Interviewer: What is the target?

Designer: It is a Kazal-like domain-containing protein from Atherinomorphae, a group of fishes, and the sequence may be just one domain of it.

Interviewer: The binder is an antibody Fv, numbered sequentially along each chain rather than by an antibody scheme.

The target reads: MKTCTHGAMCVVKNDKPVCECTEACTLISDPVCGSDGQSYRSPCEMRAMGCTLQKDIRIQHKGPCGESKHCRTHIKVKGHA

The starting design reads: VH: EVQLQQSGPVLVKPGASVKISCKASGYDFEVLAMHWVRQSNGKSLEWIGRIRPSSGDTSYKHNFKDKASLTVDKSSSTAYMELHSLTSEDSAVYYCARPFYQYWGQGTTLTVSS VL: QAVVTQESALTTSPGETVTLTCRSSTGALTTGVFVNWVQEKPDHLFTGLIAGTTFRLPGVPARFSGSLIGDKAALTITGAQTEDEAIYFCALTTEKYSVFGGGTKLTVL

This is the structural model for those sequences.
């Protein structure tokens, strides 16, 4: 079994598993805020970016960074950057 | 810390072939494609092709399909571009670049002169 | 193959906001395409700015941002500085190929 790092995709080429960074994503609007503080248009694009940068980037929350900033009377909504 | 170090400038006569190297360091060479680009006197950039070191898979712009041959040596983390049947129109600076064009080699000047 | 069109030249002033655009002959920038923005300064100094249409690469000043405006990709410099005078290329990259625009010469006076 081939384990890939930094979000590289395991694909089979010439009957061998190899790890590759994707350079293409289907354009689906599914915004996420990454653990690096940047907004991505989709989880696929975040994975491609992390792979290419050789960094582990996790989804911090759904939606663009900064979308979850709310104040309530007795509950703080966490701001995201 | 990512570095792409290219071979030095080359002066050749028309009809010759040349092999340009691009040694990569500071990242996992096998998981990322390597792109090759040239810049001519008109200052435009022209994509030549790319190779995936993981499999040797290549893709070329149509007009470079018979001009360029891309290879890698995974053990040395080095990508190569061989250019064939050179003419003065091939005189340019040739670059290797990582995906997203984040990091570029320093360029290799190719002069094809009678 | 797609043809990528950019403005040939734009002029701005320090402190102003300027937007460079990038359009593909194939129309919408939708299927399997990443848009990258690259800066060229004198003596062939190439630096990546934006990847994946909107992602600012590490180390790039916050005044640079990427977006989609209609059917075009855009590079916006908010608060241009004199050192931003350069040639800016966009590139469209798919799994099989990449295509550069002709570049935009930005003058900052």
């Amino acid at each position: 079994m081939k384990t890939c790092t930094h979000g590289a995709m395991c694909v089979v080429k010439n009957d061998k598993p190899v790890c590759e960074c994707t350079e293409a994503c289907t354009l689906i609007s599914d915004p996420v805020c990454g653990s690096d503080g940047q907004s991505y248009r989709s989880p696929c694009e975040m994975r491609a970016m992390g792979c290419t940068l050789q960094k582990d980037i996790r989804i911090q929350h759904k939606g663009p960074c900064g979308e979850s900033k709310h104040c309530r009377t007795h509950i703080k909504v966490k701001g995201h950057a | 810390e990512v570095q792409l170090q290219q071979s030095g400038p080359v002066l050749v006569k028309p009809g010759a072939s040349v092999k340009i190297s691009c040694k990569a360091s500071g990242y996992d060479f096998e998981v990322l494609a390597m792109h090759w680009v040239r810049q001519s006197n008109g200052k435009s950039l022209e994509w030549i092709g790319r190779i995936r070191p993981s499999s040797g898979d290549t893709s070329y712009k149509h007009n470079f399909k018979d001009k360029a041959s891309l290879t890698v040596d995974k053990s040395s983390s080095t990508a190569y571009m061989e250019l064939h049947s050179l003419t003065s129109e091939d005189s340019a600076v040739y670059y290797c670049a990582r995906p997203f064009y984040q990091y570029w080699g320093q360029g290799t000047t190719l002069t094809v002169s009678s | 193959q797609a043809v990528v069109t950019q403005e040939s030249a734009l002029t701005t002033s320090p402190g102003e906001t300027v937007t460079l655009t990038c359009r593909s002959s194939t129309g919408a920038l939708t299927t399997g395409v990443f848009v990258n923005w690259v800066q060229e300064k004198p003596d062939h100094l190439f630096t990546g700015l934006i990847a994946g249409t909107t992602f600012r690469l590490p180390g790039v000043p916050a005044r640079f941002s990427g977006s989609l405006i209609g059917d075009k990709a855009a590079l916006t410099i908010t608060g241009a500085q004199t050192e931003d005078e350069a040639i800016y290329f966009c590139a469209l990259t798919t799994e099989k190929y990449s295509v550069f625009g002709g570049g935009t010469k930005l003058t900052v006076l």

Where does it sit?

Designer: The heavy chain meets a target strand around Glu20 and the loop running on through Glu23. The light chain follows that loop to Leu27, and both chains reach a helix bearing Met49 and Thr52. I call binder residues heavy or light; all others are the target's. The structures and every shift in binding come from computation, with no measurement to confirm them.

Interviewer: What happens with tyrosine in place of heavy Arg52, in CDR-H2?

Designer: Predicted binding is about the same. Arginine lies against Glu20, forms a salt bridge with it and hydrogen bonds to the Cys21 backbone. Tyrosine keeps all but the salt bridge. New contacts may compensate, including a hydrogen bond from heavy Ser55 to Glu20 and a salt bridge from heavy Asp57 to Lys13. The starting design remains the running best.

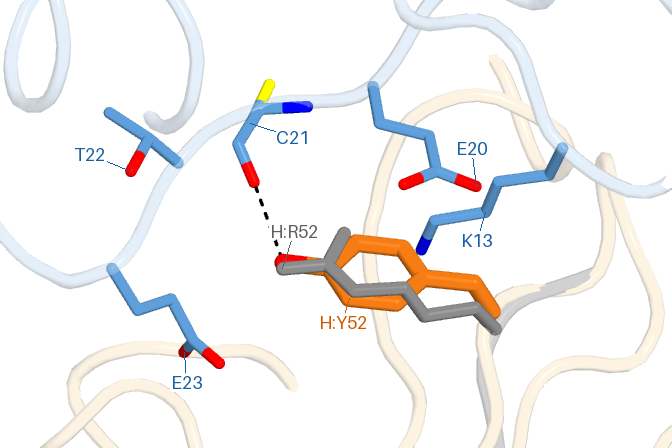
Tyrosine (new side chain, orange) in place of heavy Arg52 (old, gray), with target Lys13 and Glu20 to Glu23 (blue). Only one of the repeated predictions is pictured each time, with dashes for its possible hydrogen bonds; the description keeps to bonds found in a majority of the models.

Interviewer: And tryptophan in place of heavy Arg52?

Designer: That replacement is predicted to be harmless, but brings no gain and is not kept. Tryptophan rests against Glu20 without the salt bridge or the bond to Cys21. Heavy Ser55 again bonds to Glu20, and heavy Arg50 pairs with Glu23, so neighbours seem able to serve these acidic residues.

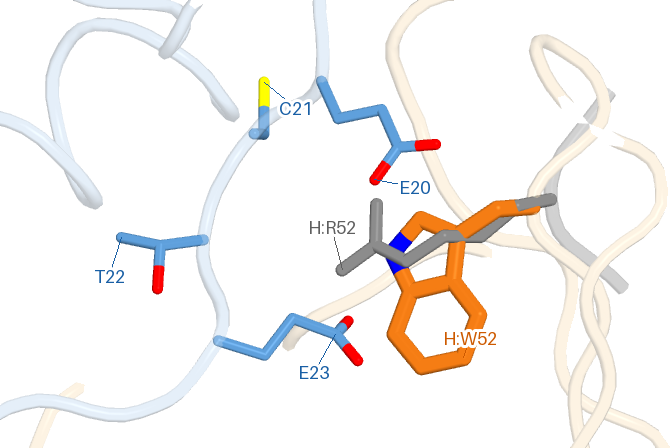
Tryptophan in place of heavy Arg52, beside target Glu20 to Glu23.

Interviewer: What about asparagine in place of heavy Arg98, in CDR-H3?

Designer: The variant ranks level with the running best, so arginine stays. Its hydrogen bond to the backbone of Thr52 disappears, and the shorter asparagine makes no lasting target contact. That bond appears to be dispensable.

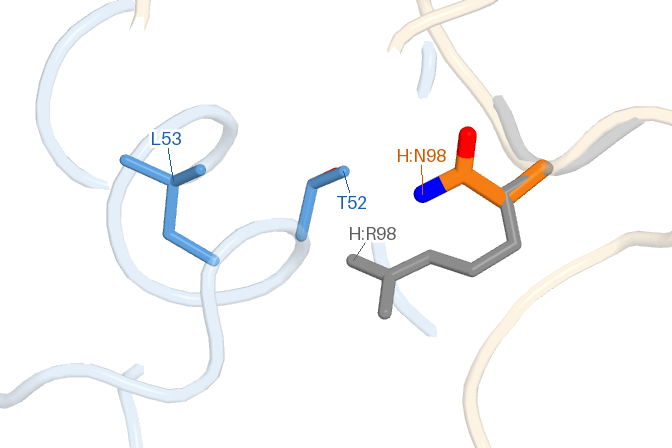
Asparagine in place of heavy Arg98, near target Thr52 and Leu53.

Interviewer: How does arginine fare in place of light Gly32, in CDR-L1?

Designer: The modelled interface improves, and this becomes the running best. Glycine only grazes Cys25. Arginine stretches along Ala24, Cys25 and Thr26, hydrogen bonding to Thr22 and the Ala24 backbone. Next door, light Val33 gains a backbone-to-backbone bond with Cys25 and a contact with Leu27, while heavy Asp57 pairs with Lys13. Heavy Val31 loses its packing against Cys21, and light Thr53 its bond to Arg41. The likely benefit is that a long side chain with hydrogen bond donors at its tip engages a stretch of loop that glycine leaves unused.

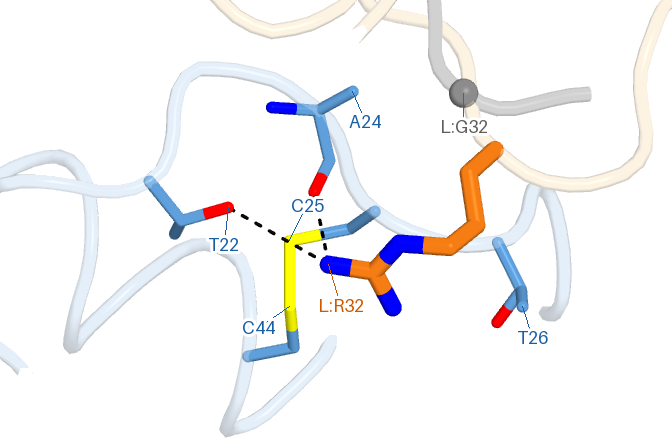
Arginine in place of light Gly32, with target Thr22, Ala24, Cys25, Thr26 and Cys44.

Interviewer: With that arginine present, what does methionine do in place of heavy Pro99, in CDR-H3?

Designer: It leaves predicted binding essentially unchanged. Proline touches Glu23, while the flexible methionine also reaches Cys21 and Thr22. Heavy Arg52 gains a salt bridge to Glu23, and light Thr93 a contact with it. The added contacts yield no evident advantage, and proline is retained.

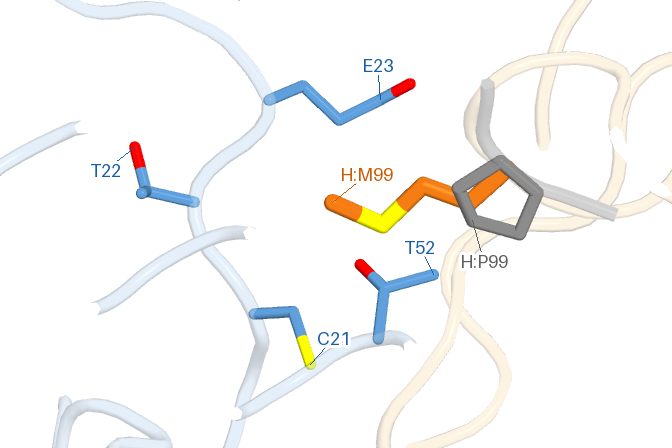
Methionine in place of heavy Pro99, with target Cys21, Thr22, Glu23 and Thr52.

Interviewer: What comes of proline in place of heavy Val31, in CDR-H1?

Designer: Predicted binding is stronger, and proline joins light Arg32 in the running best. Valine touches Cys19 and makes a backbone-to-backbone hydrogen bond with Cys21. Proline gives up the Cys19 contact but keeps the bond, and heavy Tyr27 now meets Gln54. Proline has no backbone NH, so its carbonyl must be the partner. Its ring may hold the loop in a shape that suits this bond, though that is an inference.

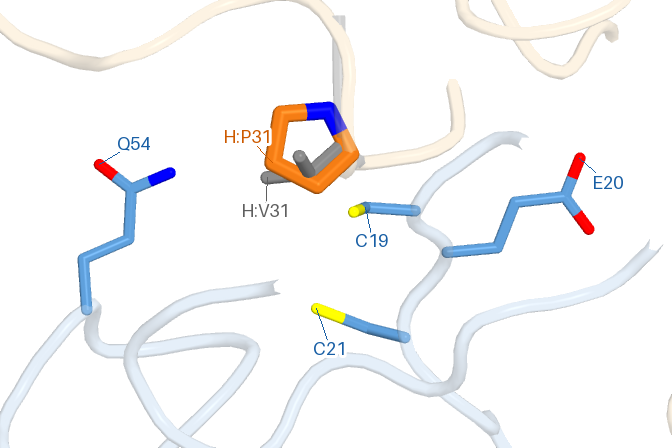
Proline in place of heavy Val31, with target Cys19 to Cys21 and Gln54.

Interviewer: And methionine in place of heavy Phe100, in CDR-H3?

Designer: The ranking hardly moves, and phenylalanine stays. Its ring covers Ala48, Met49 and Thr52 on the helix, and methionine keeps the latter two. Light Arg32 and light Glu95 lose their bonds to Thr22, while light Glu95 finds the Ala24 backbone. A nonpolar side chain seems to serve here without being aromatic.

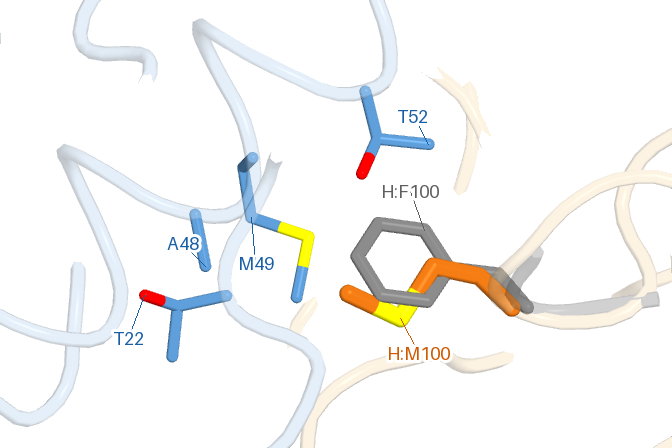
Methionine in place of heavy Phe100, with target Thr22, Ala48, Met49 and Thr52.

Interviewer: What about tyrosine in place of heavy Pro31?

Designer: The modelled interface deteriorates, so proline is kept. Tyrosine hydrogen bonds to Thr5 and its backbone and lies against Ala8, Cys19 and Cys21. However, the backbone bond with Cys21 is gone, as is the contact between heavy Tyr27 and Gln54. Valine and proline both keep that bond, which suggests that a compact residue preserving the backbone pairing is worth more than a bulky one with greater reach.

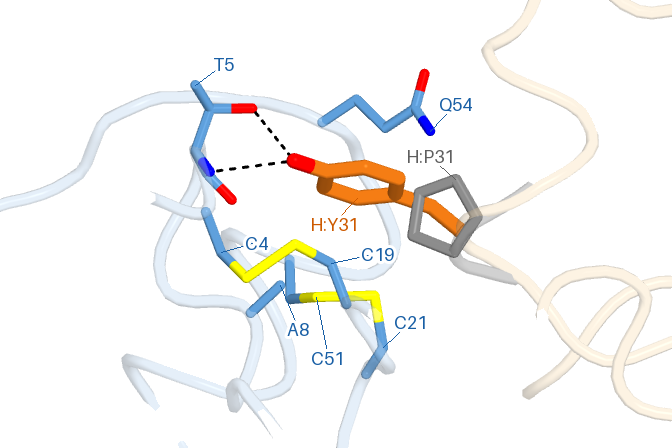
Tyrosine in place of heavy Pro31, with target residues including Thr5, Ala8, Cys19, Cys21 and Gln54.

Interviewer: How does glutamate do in place of light Thr31, in CDR-L1?

Designer: It is predicted to be neutral and is not adopted. Either residue only brushes Cys25, Thr26 and Leu27, none of which offers the new charge a positive partner.

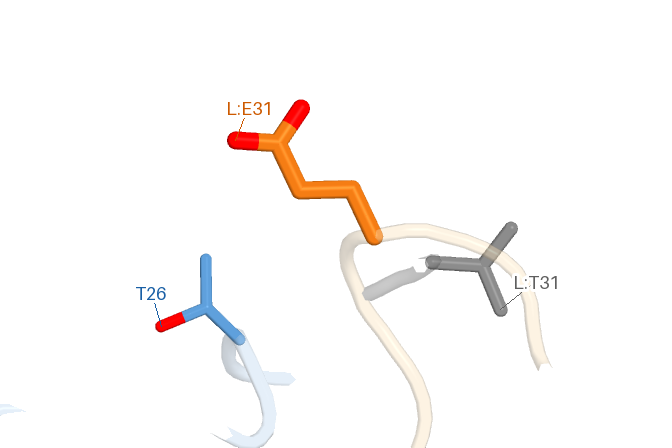
Glutamate in place of light Thr31, near target Thr26.

Interviewer: What does methionine in place of heavy Pro99 do now that heavy Pro31 is present?

Designer: Again predicted binding holds steady. This time methionine extends the Glu23 contact to Cys21 and Thr52, and light Thr93 again meets Glu23. There seems to be room for a longer side chain but no reward for it, so the running best stands.

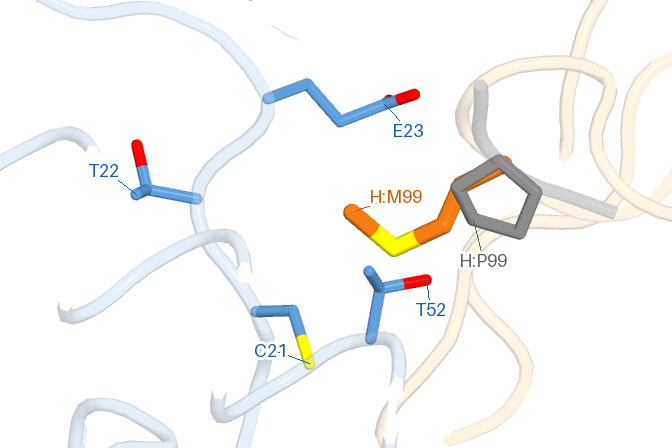
Methionine in place of heavy Pro99, alongside target Cys21 to Glu23 and Thr52.

Interviewer: And valine in place of light Thr93, in CDR-L3?

Designer: This variant ranks about the same, and threonine remains. The two are similar in shape, and both sit at the fringe of Glu23 and Ala24. Light Glu95 loses its hydrogen bonds to Thr22 and the Glu23 backbone, apparently at little cost.

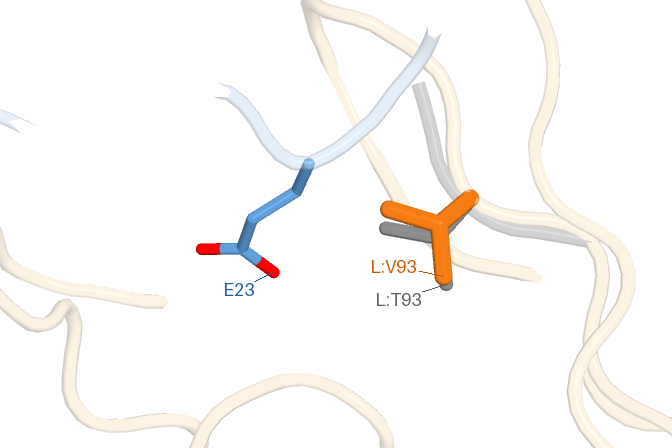
Valine in place of light Thr93, near target Glu23.

Interviewer: What follows from asparagine in place of heavy Asp28, in CDR-H1?

Designer: No real change in predicted binding, so it is not carried forward. Both residues hydrogen bond to Gln54 through their own backbone, which probably explains why removing the side chain's charge matters so little.

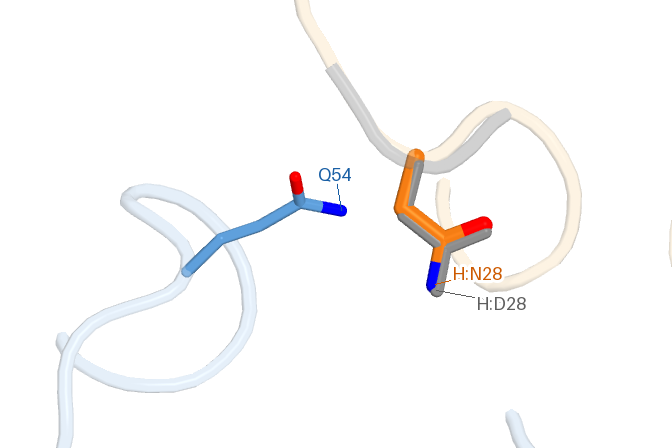
Asparagine in place of heavy Asp28, beside target Gln54.

Interviewer: What about lysine in place of heavy Arg52?

Designer: The replacement is predicted to be harmless, though no better, and arginine stays. Lysine keeps the packing and salt bridge with Glu20 and, like arginine here, sits close to the similarly charged Lys13. The bond to Cys21 goes, as does the pairing of heavy Asp57 with Lys13. What every residue tried here shares is a sizeable side chain lying against Glu20.

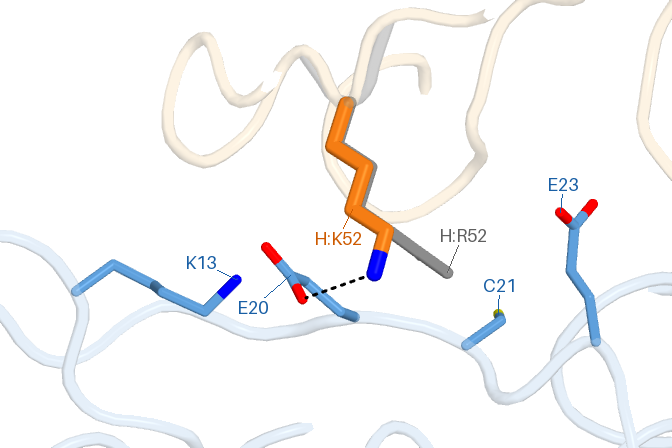
Lysine in place of heavy Arg52, with target Lys13, Glu20, Cys21 and Glu23.

Interviewer: And tyrosine in place of heavy Arg98?

Designer: Predicted binding is far weaker, and the variant is dropped. Tyrosine loses the bond to the Thr52 backbone and finds no stable target contact. Heavy Pro99 leaves Glu23, although heavy Tyr27 picks up the Thr52 backbone, heavy Pro31 meets Cys21 and heavy Arg52 pairs with Glu23. Asparagine loses the same bond without penalty in the starting design, so that loss alone is a poor explanation. The rigid ring may disturb the base of CDR-H3, but the contacts do not settle it.

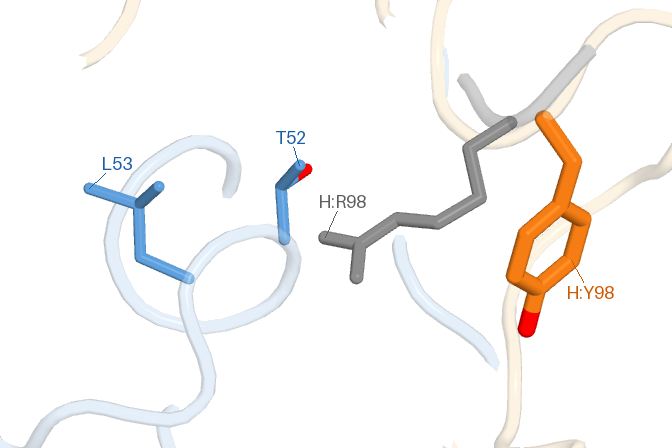
Tyrosine in place of heavy Arg98, near target Thr52 and Leu53.

Interviewer: How does tyrosine fare in place of light Val33, in CDR-L1?

Designer: The modelled interface is neither better nor worse, so valine is retained. Both make the backbone bond with Cys25 and lean against Leu27. The larger ring seems to add nothing that valine does not supply.

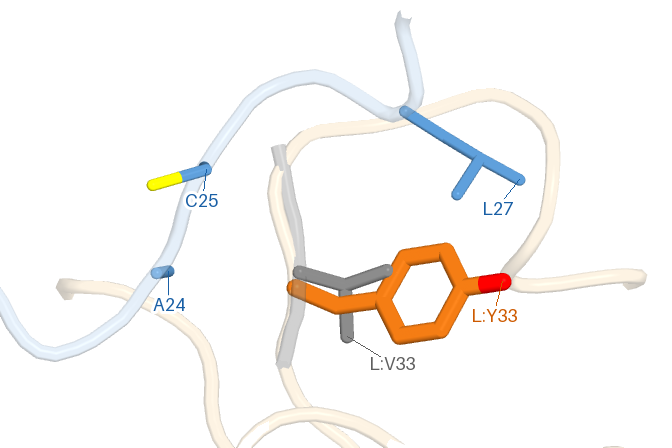
Tyrosine in place of light Val33, with target Ala24, Cys25 and Leu27.

Interviewer: What happens with alanine in place of heavy Leu32, in CDR-H1?

Designer: It ranks alongside the running best without displacing it. Leucine nestles against Cys21, Thr52 and Gln54, whereas alanine only skims Cys21. Heavy His35 gains packing against Glu23, and light Arg32 loses its bond to Thr22. The contacts do not explain why so much packing can go so cheaply.

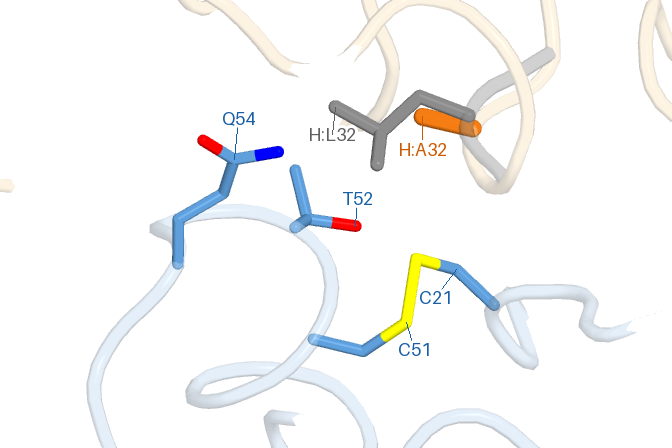
Alanine in place of heavy Leu32, with target Cys21, Cys51, Thr52 and Gln54.

Interviewer: And aspartate in place of heavy His35, in CDR-H1?

Designer: That is predicted to be harmful, so histidine stays. It hydrogen bonds to Glu23, while aspartate holds no target contact and probably repels that glutamate. Heavy Arg52 shifts its salt bridge from Glu20 to Glu23 and stops lying against Glu20, and light Arg32 loses its bond to Thr22.

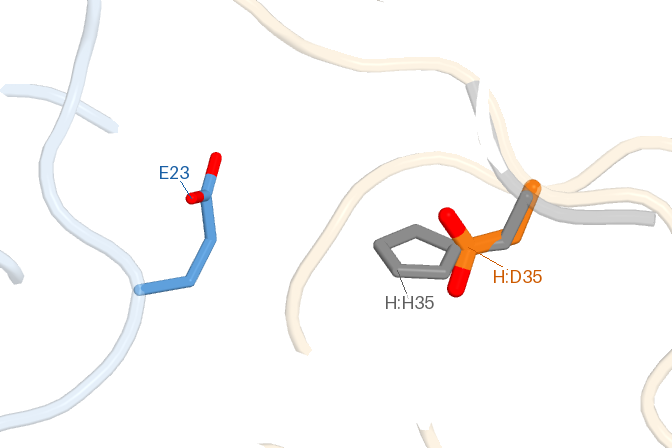
Aspartate in place of heavy His35, near target Glu23.

Interviewer: Which design comes out best overall?

Designer: The one with arginine in place of light Gly32 and proline in place of heavy Val31. It ranks far better than the start, and its interface is predicted with confidence.

Its sequence is: VH: EVQLQQSGPVLVKPGASVKISCKASGYDFEPLAMHWVRQSNGKSLEWIGRIRPSSGDTSYKHNFKDKASLTVDKSSSTAYMELHSLTSEDSAVYYCARPFYQYWGQGTTLTVSS VL: QAVVTQESALTTSPGETVTLTCRSSTGALTTRVFVNWVQEKPDHLFTGLIAGTTFRLPGVPARFSGSLIGDKAALTITGAQTEDEAIYFCALTTEKYSVFGGGTKLTVL

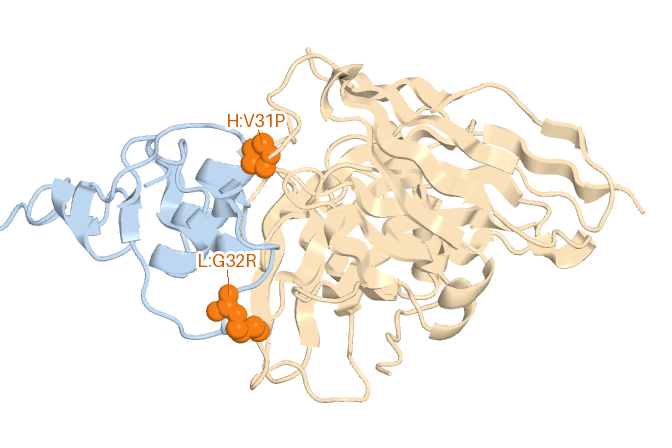
The whole final complex, with the target pale blue, the binder pale orange and side chains that differ from the start as orange spheres.

Interviewer: So what does this target want from a binder?

Designer: The predictions favor engaging the exposed backbone from Cys21 to Cys25 with both chains. That means a compact residue at heavy 31, preferably proline, pairing with Cys21, and arginine at light 32 lying along the loop, with light 33 bonding to Cys25.

They also favor a hydrogen bond donor such as histidine at heavy 35 for Glu23, and a sizeable side chain, charged or aromatic, at heavy 52 against Glu20. The helix around Met49 is covered by nonpolar residues: phenylalanine or methionine at heavy 100, along with light Phe34 and light Phe55, which no variant tests.

They disfavor tyrosine at heavy 31 or heavy 98, and an acid at heavy 35. Extra side-chain contact alone earns little in these models, especially when it costs the backbone pairing with Cys21.